# Side-chain replacements in a minibinder against glycerol-3-phosphate dehydrogenase

A methionine, long, flexible and nonpolar, stands out among the small side chains around it on a mostly helical surface of glycerol-3-phosphate dehydrogenase from Pseudomonadota. That surface was the target site for an 86-residue minibinder.

Target sequence: MQLGGAVKNVIAIGAGMSDGIGFGANARTALITRGLTEMSRLGAALGADPATFMGMAGLGDLVLTCTDNQSRNRRFGMMLGQGMDVKGAQDKIGQVVEGYRNTKEVRELAHRFGVEMPITEEIYQVLYCGKNAREAALTLLGRARKEELSRH

Starting binder sequence: SKERMERKKRAVLQLAKNYAILIAEADISDEKKRKKMISRVKKANPEELLELLKELLEYVKKYSGHKEDQELLRVLIFVTKELIAS

All structures and outcomes here were computed, so each verdict reflects a predicted interface and not a measured affinity. The starting binder met the target through its first and fourth helices, and a script made each replacement on the best design so far.

## 1. Lys8→Tyr

Binder Lys8, in helix 1, lay against target Gly60 and Leu64 and formed a salt bridge with Asp61. With tyrosine there, binding was expected to stay level with the starting design.

The ring rested on target Ala57, Gly60, Asp61 and Leu64, so broader packing may have offset the lost charge pair in this pose. Lysine was retained.

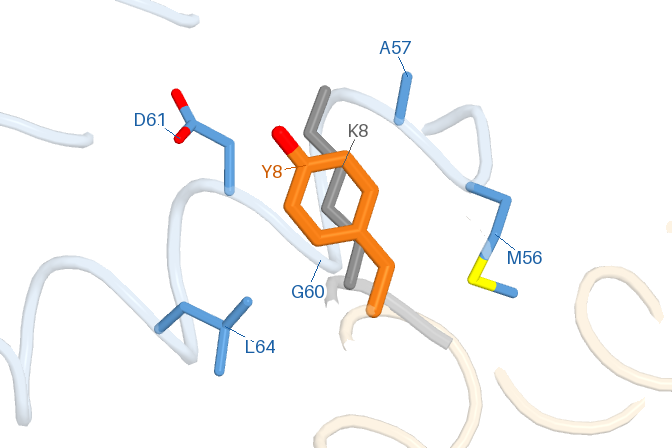
Binder Lys8→Tyr, with the old side chain in gray, the new one in orange, and target Met56, Ala57, Gly60, Asp61 and Leu64 in blue. Only one of the repeated predictions is pictured each time, with dashes for its possible hydrogen bonds; the description keeps to bonds found in a majority of the models.

## 2. Asn18→Lys

Binder Asn18, further along helix 1, touched target Thr29. In the lysine variant, the predicted association was about as strong as in the starting design.

Lysine only grazed target Ala25 and Thr29, apparently finding no partner for its charge. It was not kept.

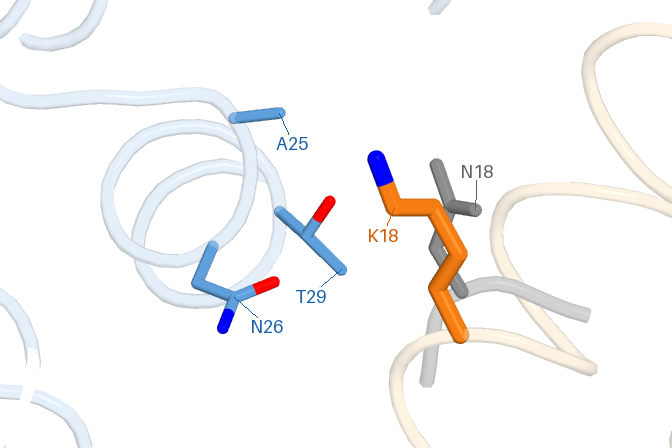
Binder Asn18→Lys near target Ala25, Asn26 and Thr29.

## 3. Asp69→Gln

Binder Asp69, in helix 4, leaned on target Arg143 and formed a salt bridge with it. The predicted effect of glutamine on affinity was beneficial, and this became the best design so far.

Gln69 made no lasting contact, but in helix 1, binder Met5, Lys9 and Leu22 now reached target Ala57, Met56 and Thr29, respectively. Releasing the salt bridge may have let that helix settle more fully against the target.

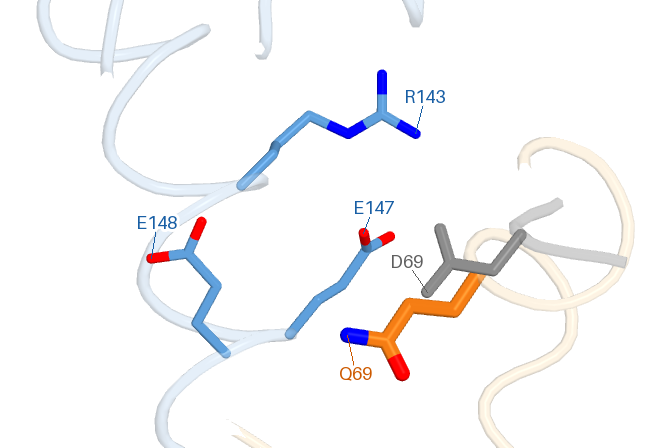
Binder Asp69→Gln with target Arg143, Glu147 and Glu148.

## 4. Val79→Phe

Binder Val79, in helix 4, sat against target Leu59. Once phenylalanine took its place, binding was expected to decrease relative to the best design so far.

The ring reached target Leu36 and Met54 as well as Leu59, but the binder lost contacts with target Glu147 and Arg151. The extra bulk probably gained local packing at the expense of the fit elsewhere. Valine stayed.

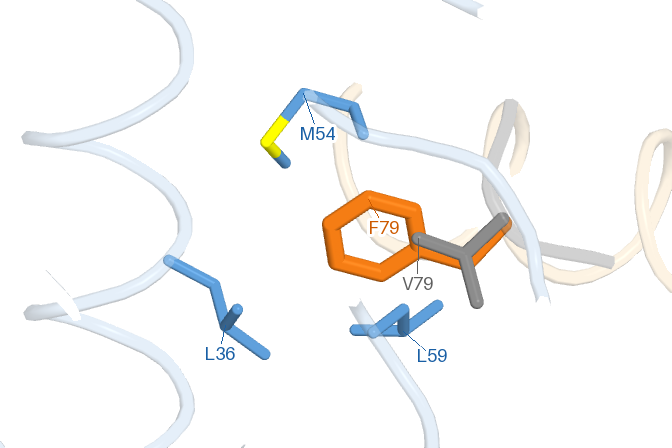
Binder Val79→Phe among target Leu36, Met54 and Leu59.

## 5. Leu22→Gly

Binder Leu22, in helix 1, covered target Asn26 and Thr29. In the glycine variant, modelled binding was weaker than in the best design so far.

Gly22 scarcely reached target Asn26, and binder Met5 and Lys9 lost their recently gained contacts. Glycine has no side chain to bury and tends to loosen helices, either of which could explain the decline. It was dropped.

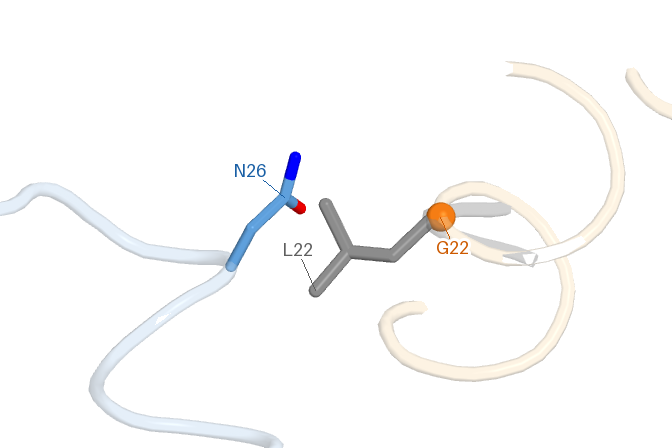
Binder Leu22→Gly beside target Asn26, with the old binder laid onto the new pose.

## 6. Leu22→His

The same binder leucine, resting on target Asn26 and Thr29, was next replaced by histidine. The computed effect on affinity was detrimental.

His22 held no steady contact with the target. Taken with the glycine result, this suggested that leucine's nonpolar packing mattered and that a polar ring could not supply it. Leucine remained.

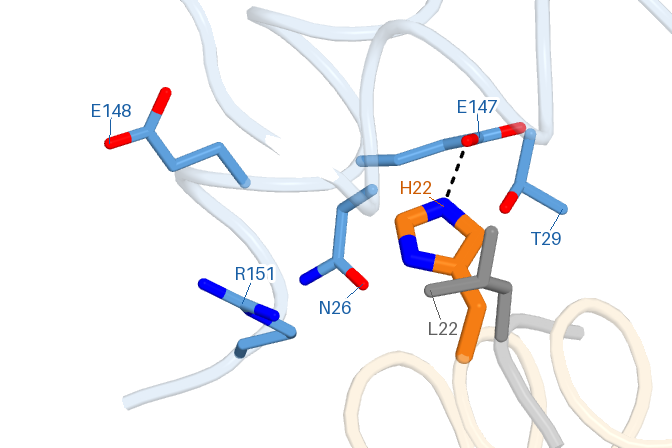
Binder Leu22→His with target Asn26, Thr29, Glu147, Glu148 and Arg151.

## 7. Leu15→Phe

Binder Leu15, midway along helix 1, nestled among target Thr29, Ile32 and Val63. With phenylalanine there, binding was expected to increase greatly over the best design so far.

Phe15 touched the same residues, but the pose shifted. Binder Arg7 gained a salt bridge with target Asp68, and binder Arg4 reached target Leu64 while nearing the like charge of target Lys8. Some packing by binder Met5, Lys9 and Ala11 was lost. The larger ring probably filled this mostly nonpolar patch better and reseated the helix. Phe15 was carried forward alongside Gln69.

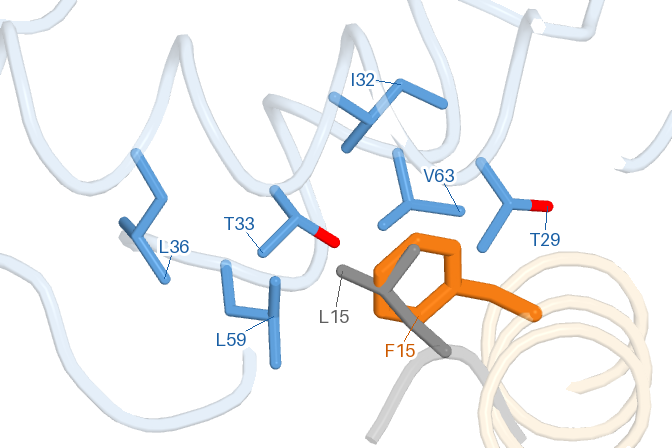
Binder Leu15→Phe among target Thr29, Ile32, Thr33, Leu36, Leu59 and Val63.

## 8. Lys8→Tyr

In the shifted pose, binder Lys8 lay along target Met56, Gly60 and Leu64, hydrogen-bonded to the Met56 backbone and paired with Asp61. In the tyrosine variant, predicted binding was weaker than in the best design so far.

Tyrosine preserved the packing and the hydrogen bond but not the salt bridge. Unlike in design 1, it gained no packing on target Ala57 or Asp61, which may be why the same replacement now carried a cost. It was set aside.

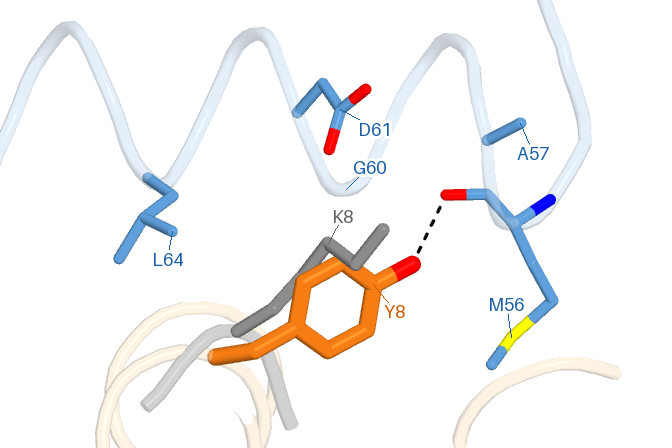
Binder Lys8→Tyr with target Met56, Ala57, Gly60, Asp61 and Leu64.

## 9. Glu25→Asp

Binder Glu25, late in helix 1, formed a hydrogen bond with target Asn26. Shortening it to aspartate had essentially no expected effect on affinity.

Asp25 no longer held on to the target, suggesting that this peripheral hydrogen bond was worth little. Glutamate was left in place.

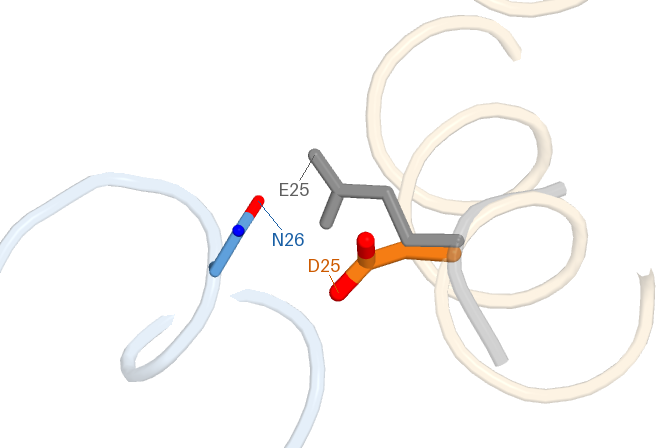
Binder Glu25→Asp beside target Asn26.

## 10. Arg7→Glu

Binder Arg7, early in helix 1, made a salt bridge with Asp68 and a hydrogen bond with Gln70, both in a target loop. With glutamate substituted, binding was expected to fall far below that of the best design so far.

Glu7 merely brushed target Leu64, and binder Arg4 also lost its salt bridge with target Asp61. Reversing the charge probably turned attraction to this acidic region into repulsion. Arginine stayed.

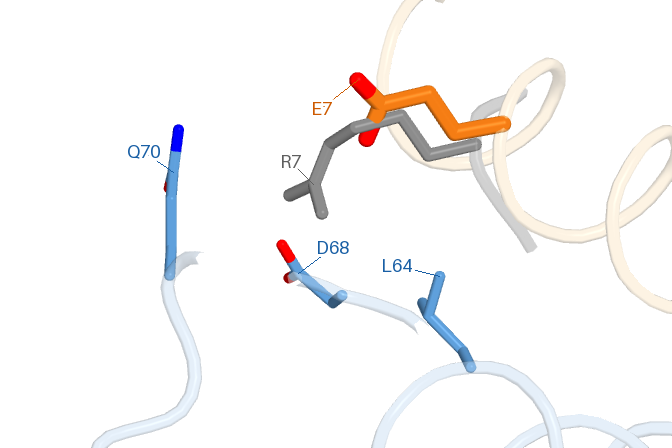
Binder Arg7→Glu near target Leu64, Asp68 and Gln70.

## 11. Asn18→Thr

Binder Asn18 still rested on target Thr29. In the threonine variant, the modelled association was about as strong as in the best design so far.

Thr18 kept that contact, while others came and went elsewhere. As with lysine earlier, the position seemed tolerant of different polar side chains. The replacement was not adopted.

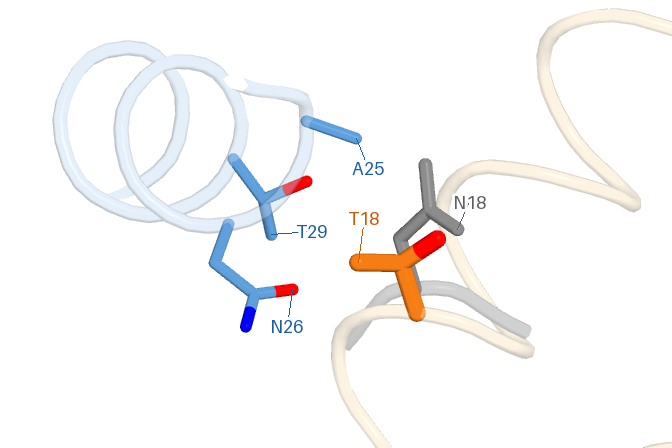
Binder Asn18→Thr near target Ala25, Asn26 and Thr29.

## 12. Arg7→Phe

Binder Arg7, the partner of target Asp68 and Gln70, was exchanged for phenylalanine. The predicted effect on affinity was strongly detrimental.

The ring lay against target Leu64 and Asp68 without arginine's polar bonds, and binder Arg4 switched from target Asp61 to Asp68. Since a neutral ring and an acid both fared badly, the position probably needed arginine's positive charge and hydrogen bonding. Arginine was retained.

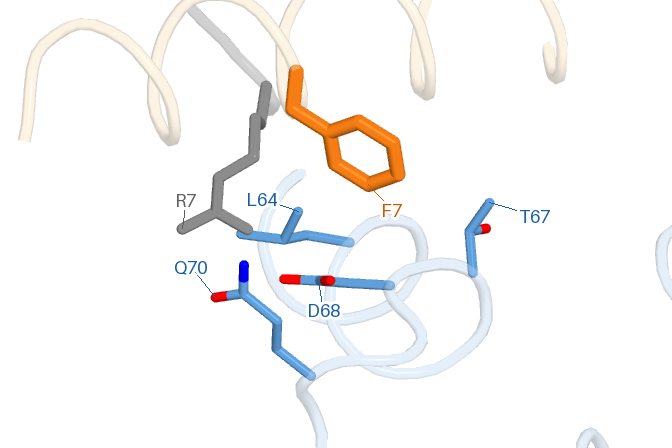
Binder Arg7→Phe with target Leu64, Thr67, Asp68 and Gln70.

## 13. Phe15→Asp

Binder Phe15 occupied the patch formed by target Thr29, Ile32 and Val63. Once aspartate replaced it, binding was expected to decrease sharply relative to the best design so far.

The binder could not be placed reliably, so no new contacts could be read. A likely cause was the loss of the ring, compounded by the cost of burying a charge against nonpolar side chains. The design was discarded.

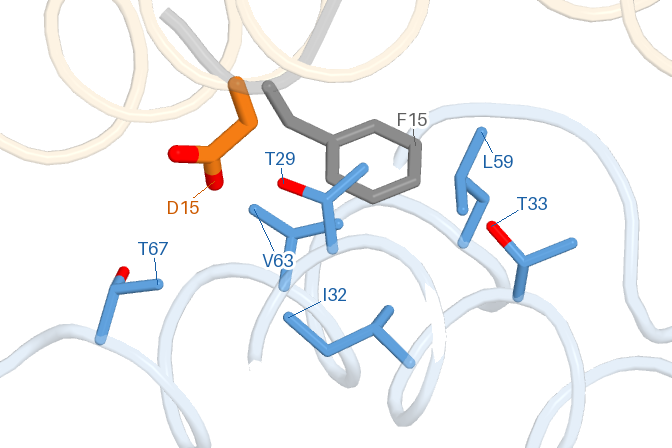
Binder Phe15→Asp laid onto the earlier design's pose, with target Thr29, Ile32, Thr33, Leu59, Val63 and Thr67.

## 14. Leu72→Val

Binder Leu72, in helix 4, touched target Thr33. In the valine variant, computed binding roughly matched the best design so far.

Valine still reached target Thr33, so a smaller nonpolar side chain seemed sufficient. Added packing by binder Tyr19, Val75 and Phe78 brought no evident benefit, and leucine stayed.

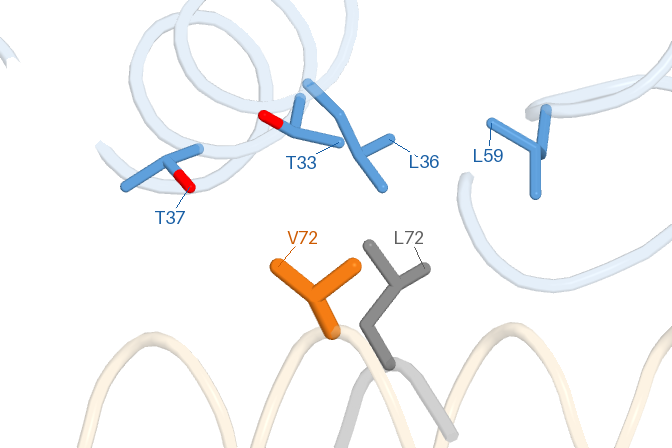
Binder Leu72→Val near target Thr33, Leu36, Thr37 and Leu59.

## 15. Ala11→Arg

Binder Ala11, a helical turn from Phe15, sat against target Leu64. The modelled effect of arginine on affinity was severely detrimental.

Arg11 hydrogen-bonded to target Thr67 and touched Asp68, but binder Asn18 and Leu22 lost contact with target Thr29 and Ala30, respectively. The long side chain may have disturbed the close seating of the helix, outweighing its new bonds. Alanine was kept.

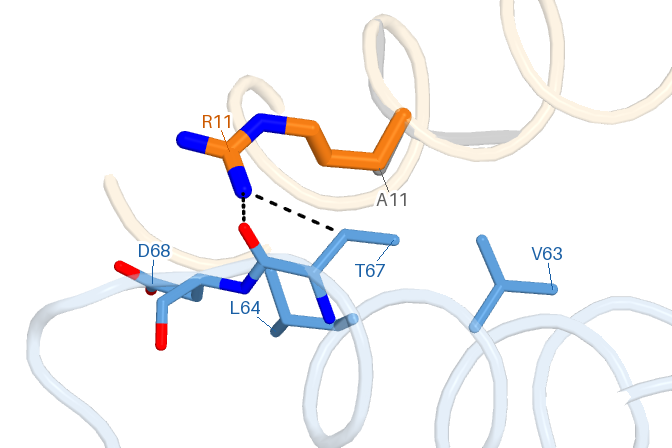
Binder Ala11→Arg with target Val63, Leu64, Thr67 and Asp68.

## 16. Ser29→Glu

Binder Ser29 lay in a loop, with no persistent target contact. With glutamate there, binding was expected to stay level with the best design so far.

Glu29 also went unpartnered, presumably too far from the target for its charge to matter. Serine remained.

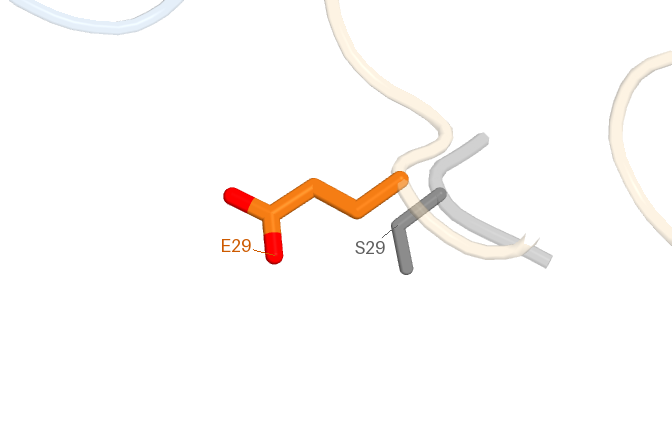
Binder Ser29→Glu, with no target residue close enough to be drawn.

## 17. Glu25→His

Binder Glu25, hydrogen-bonded to target Asn26, was this time replaced by histidine. The variant's predicted hold on the target was about as strong as that of the best design so far.

Like aspartate, histidine gave up the contact, again implying that the bond was dispensable. It was not carried forward.

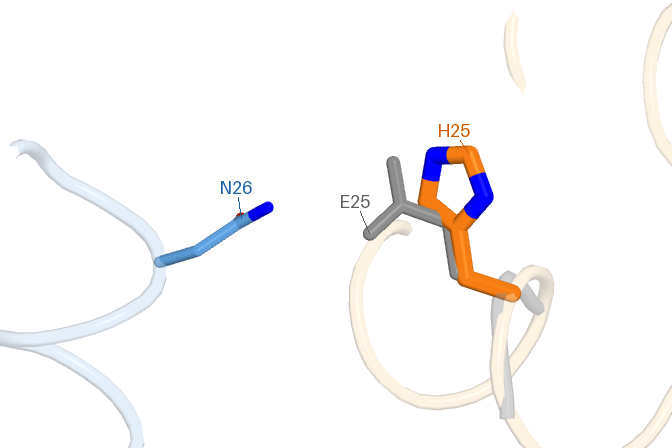
Binder Glu25→His beside target Asn26.

## 18. Lys8→Ile

Binder Lys8 stretched across target Met56, Gly60 and Leu64, bonding to the Met56 backbone and to Asp61. The expected effect of isoleucine on affinity was detrimental.

Ile8 kept the packing but lost the hydrogen bond and the salt bridge. Together with design 8, this pointed to the charge pair with target Asp61 as lysine's advantage in this pose. Lysine stayed.

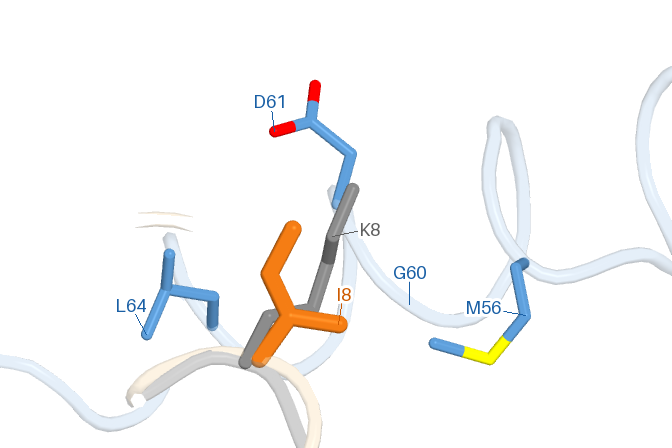
Binder Lys8→Ile with target Met56, Gly60, Asp61 and Leu64.

## 19. Phe15→Thr

Binder Phe15, set among target Thr29, Ile32 and Val63, was changed to threonine. Binding was expected to drop far below that of the best design so far.

As with aspartate, no trustworthy pose emerged. Threonine is uncharged, so losing nonpolar bulk seemed enough to undo the interface. Phenylalanine was retained.

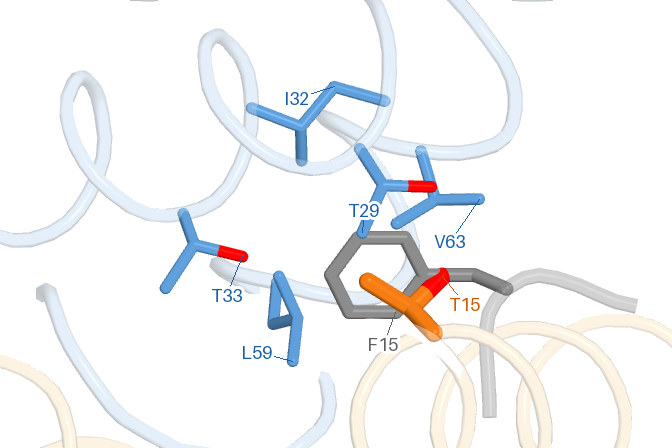
Binder Phe15→Thr laid onto the earlier design's pose, with target Thr29, Ile32, Thr33, Leu59 and Val63.

## The final design and the target's preferences

The best overall was design 7, which combined Asp69→Gln with Leu15→Phe. Its interface was modelled with confidence, and its predicted binding was far better than that of the starting design.

Final binder sequence: SKERMERKKRAVLQFAKNYAILIAEADISDEKKRKKMISRVKKANPEELLELLKELLEYVKKYSGHKEQQELLRVLIFVTKELIAS

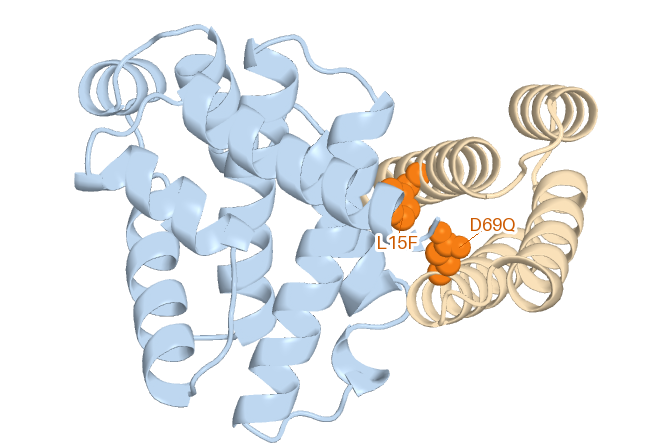
The whole final complex, with the target in pale blue, the binder in pale orange, and the changed binder side chains, Phe15 and Gln69, as orange spheres.

The predictions favored an interface carried mainly by binder helix 1, with a large hydrophobic side chain at position 15 against target Thr29, Ile32 and Val63. Phenylalanine did far better there than leucine, aspartate or threonine. They also favored positive charges facing the target's acidic residues: binder Arg7 for target Asp68 and, in the final pose, binder Lys8 for target Asp61. Binder position 11 appeared to need a small residue against target Leu64, and position 22 a nonpolar one such as leucine near target Asn26 and Ala30.

Binder helix 4 added nonpolar support through Leu72, Val75, Val79 and Leu83, along target Thr33 and Met54 to Met56. In the earlier pose, valine was preferred to phenylalanine at binder position 79, and glutamine to a salt-bridging aspartate at 69. The replacements tried at binder positions 18, 25, 29 and 72 made little difference.

For this binder, the predictions argued against small polar residues at 15, removing the positive charge at 7 or 8, glycine or histidine at 22, and added bulk at 11 or 79, even where the larger side chain made new contacts of its own.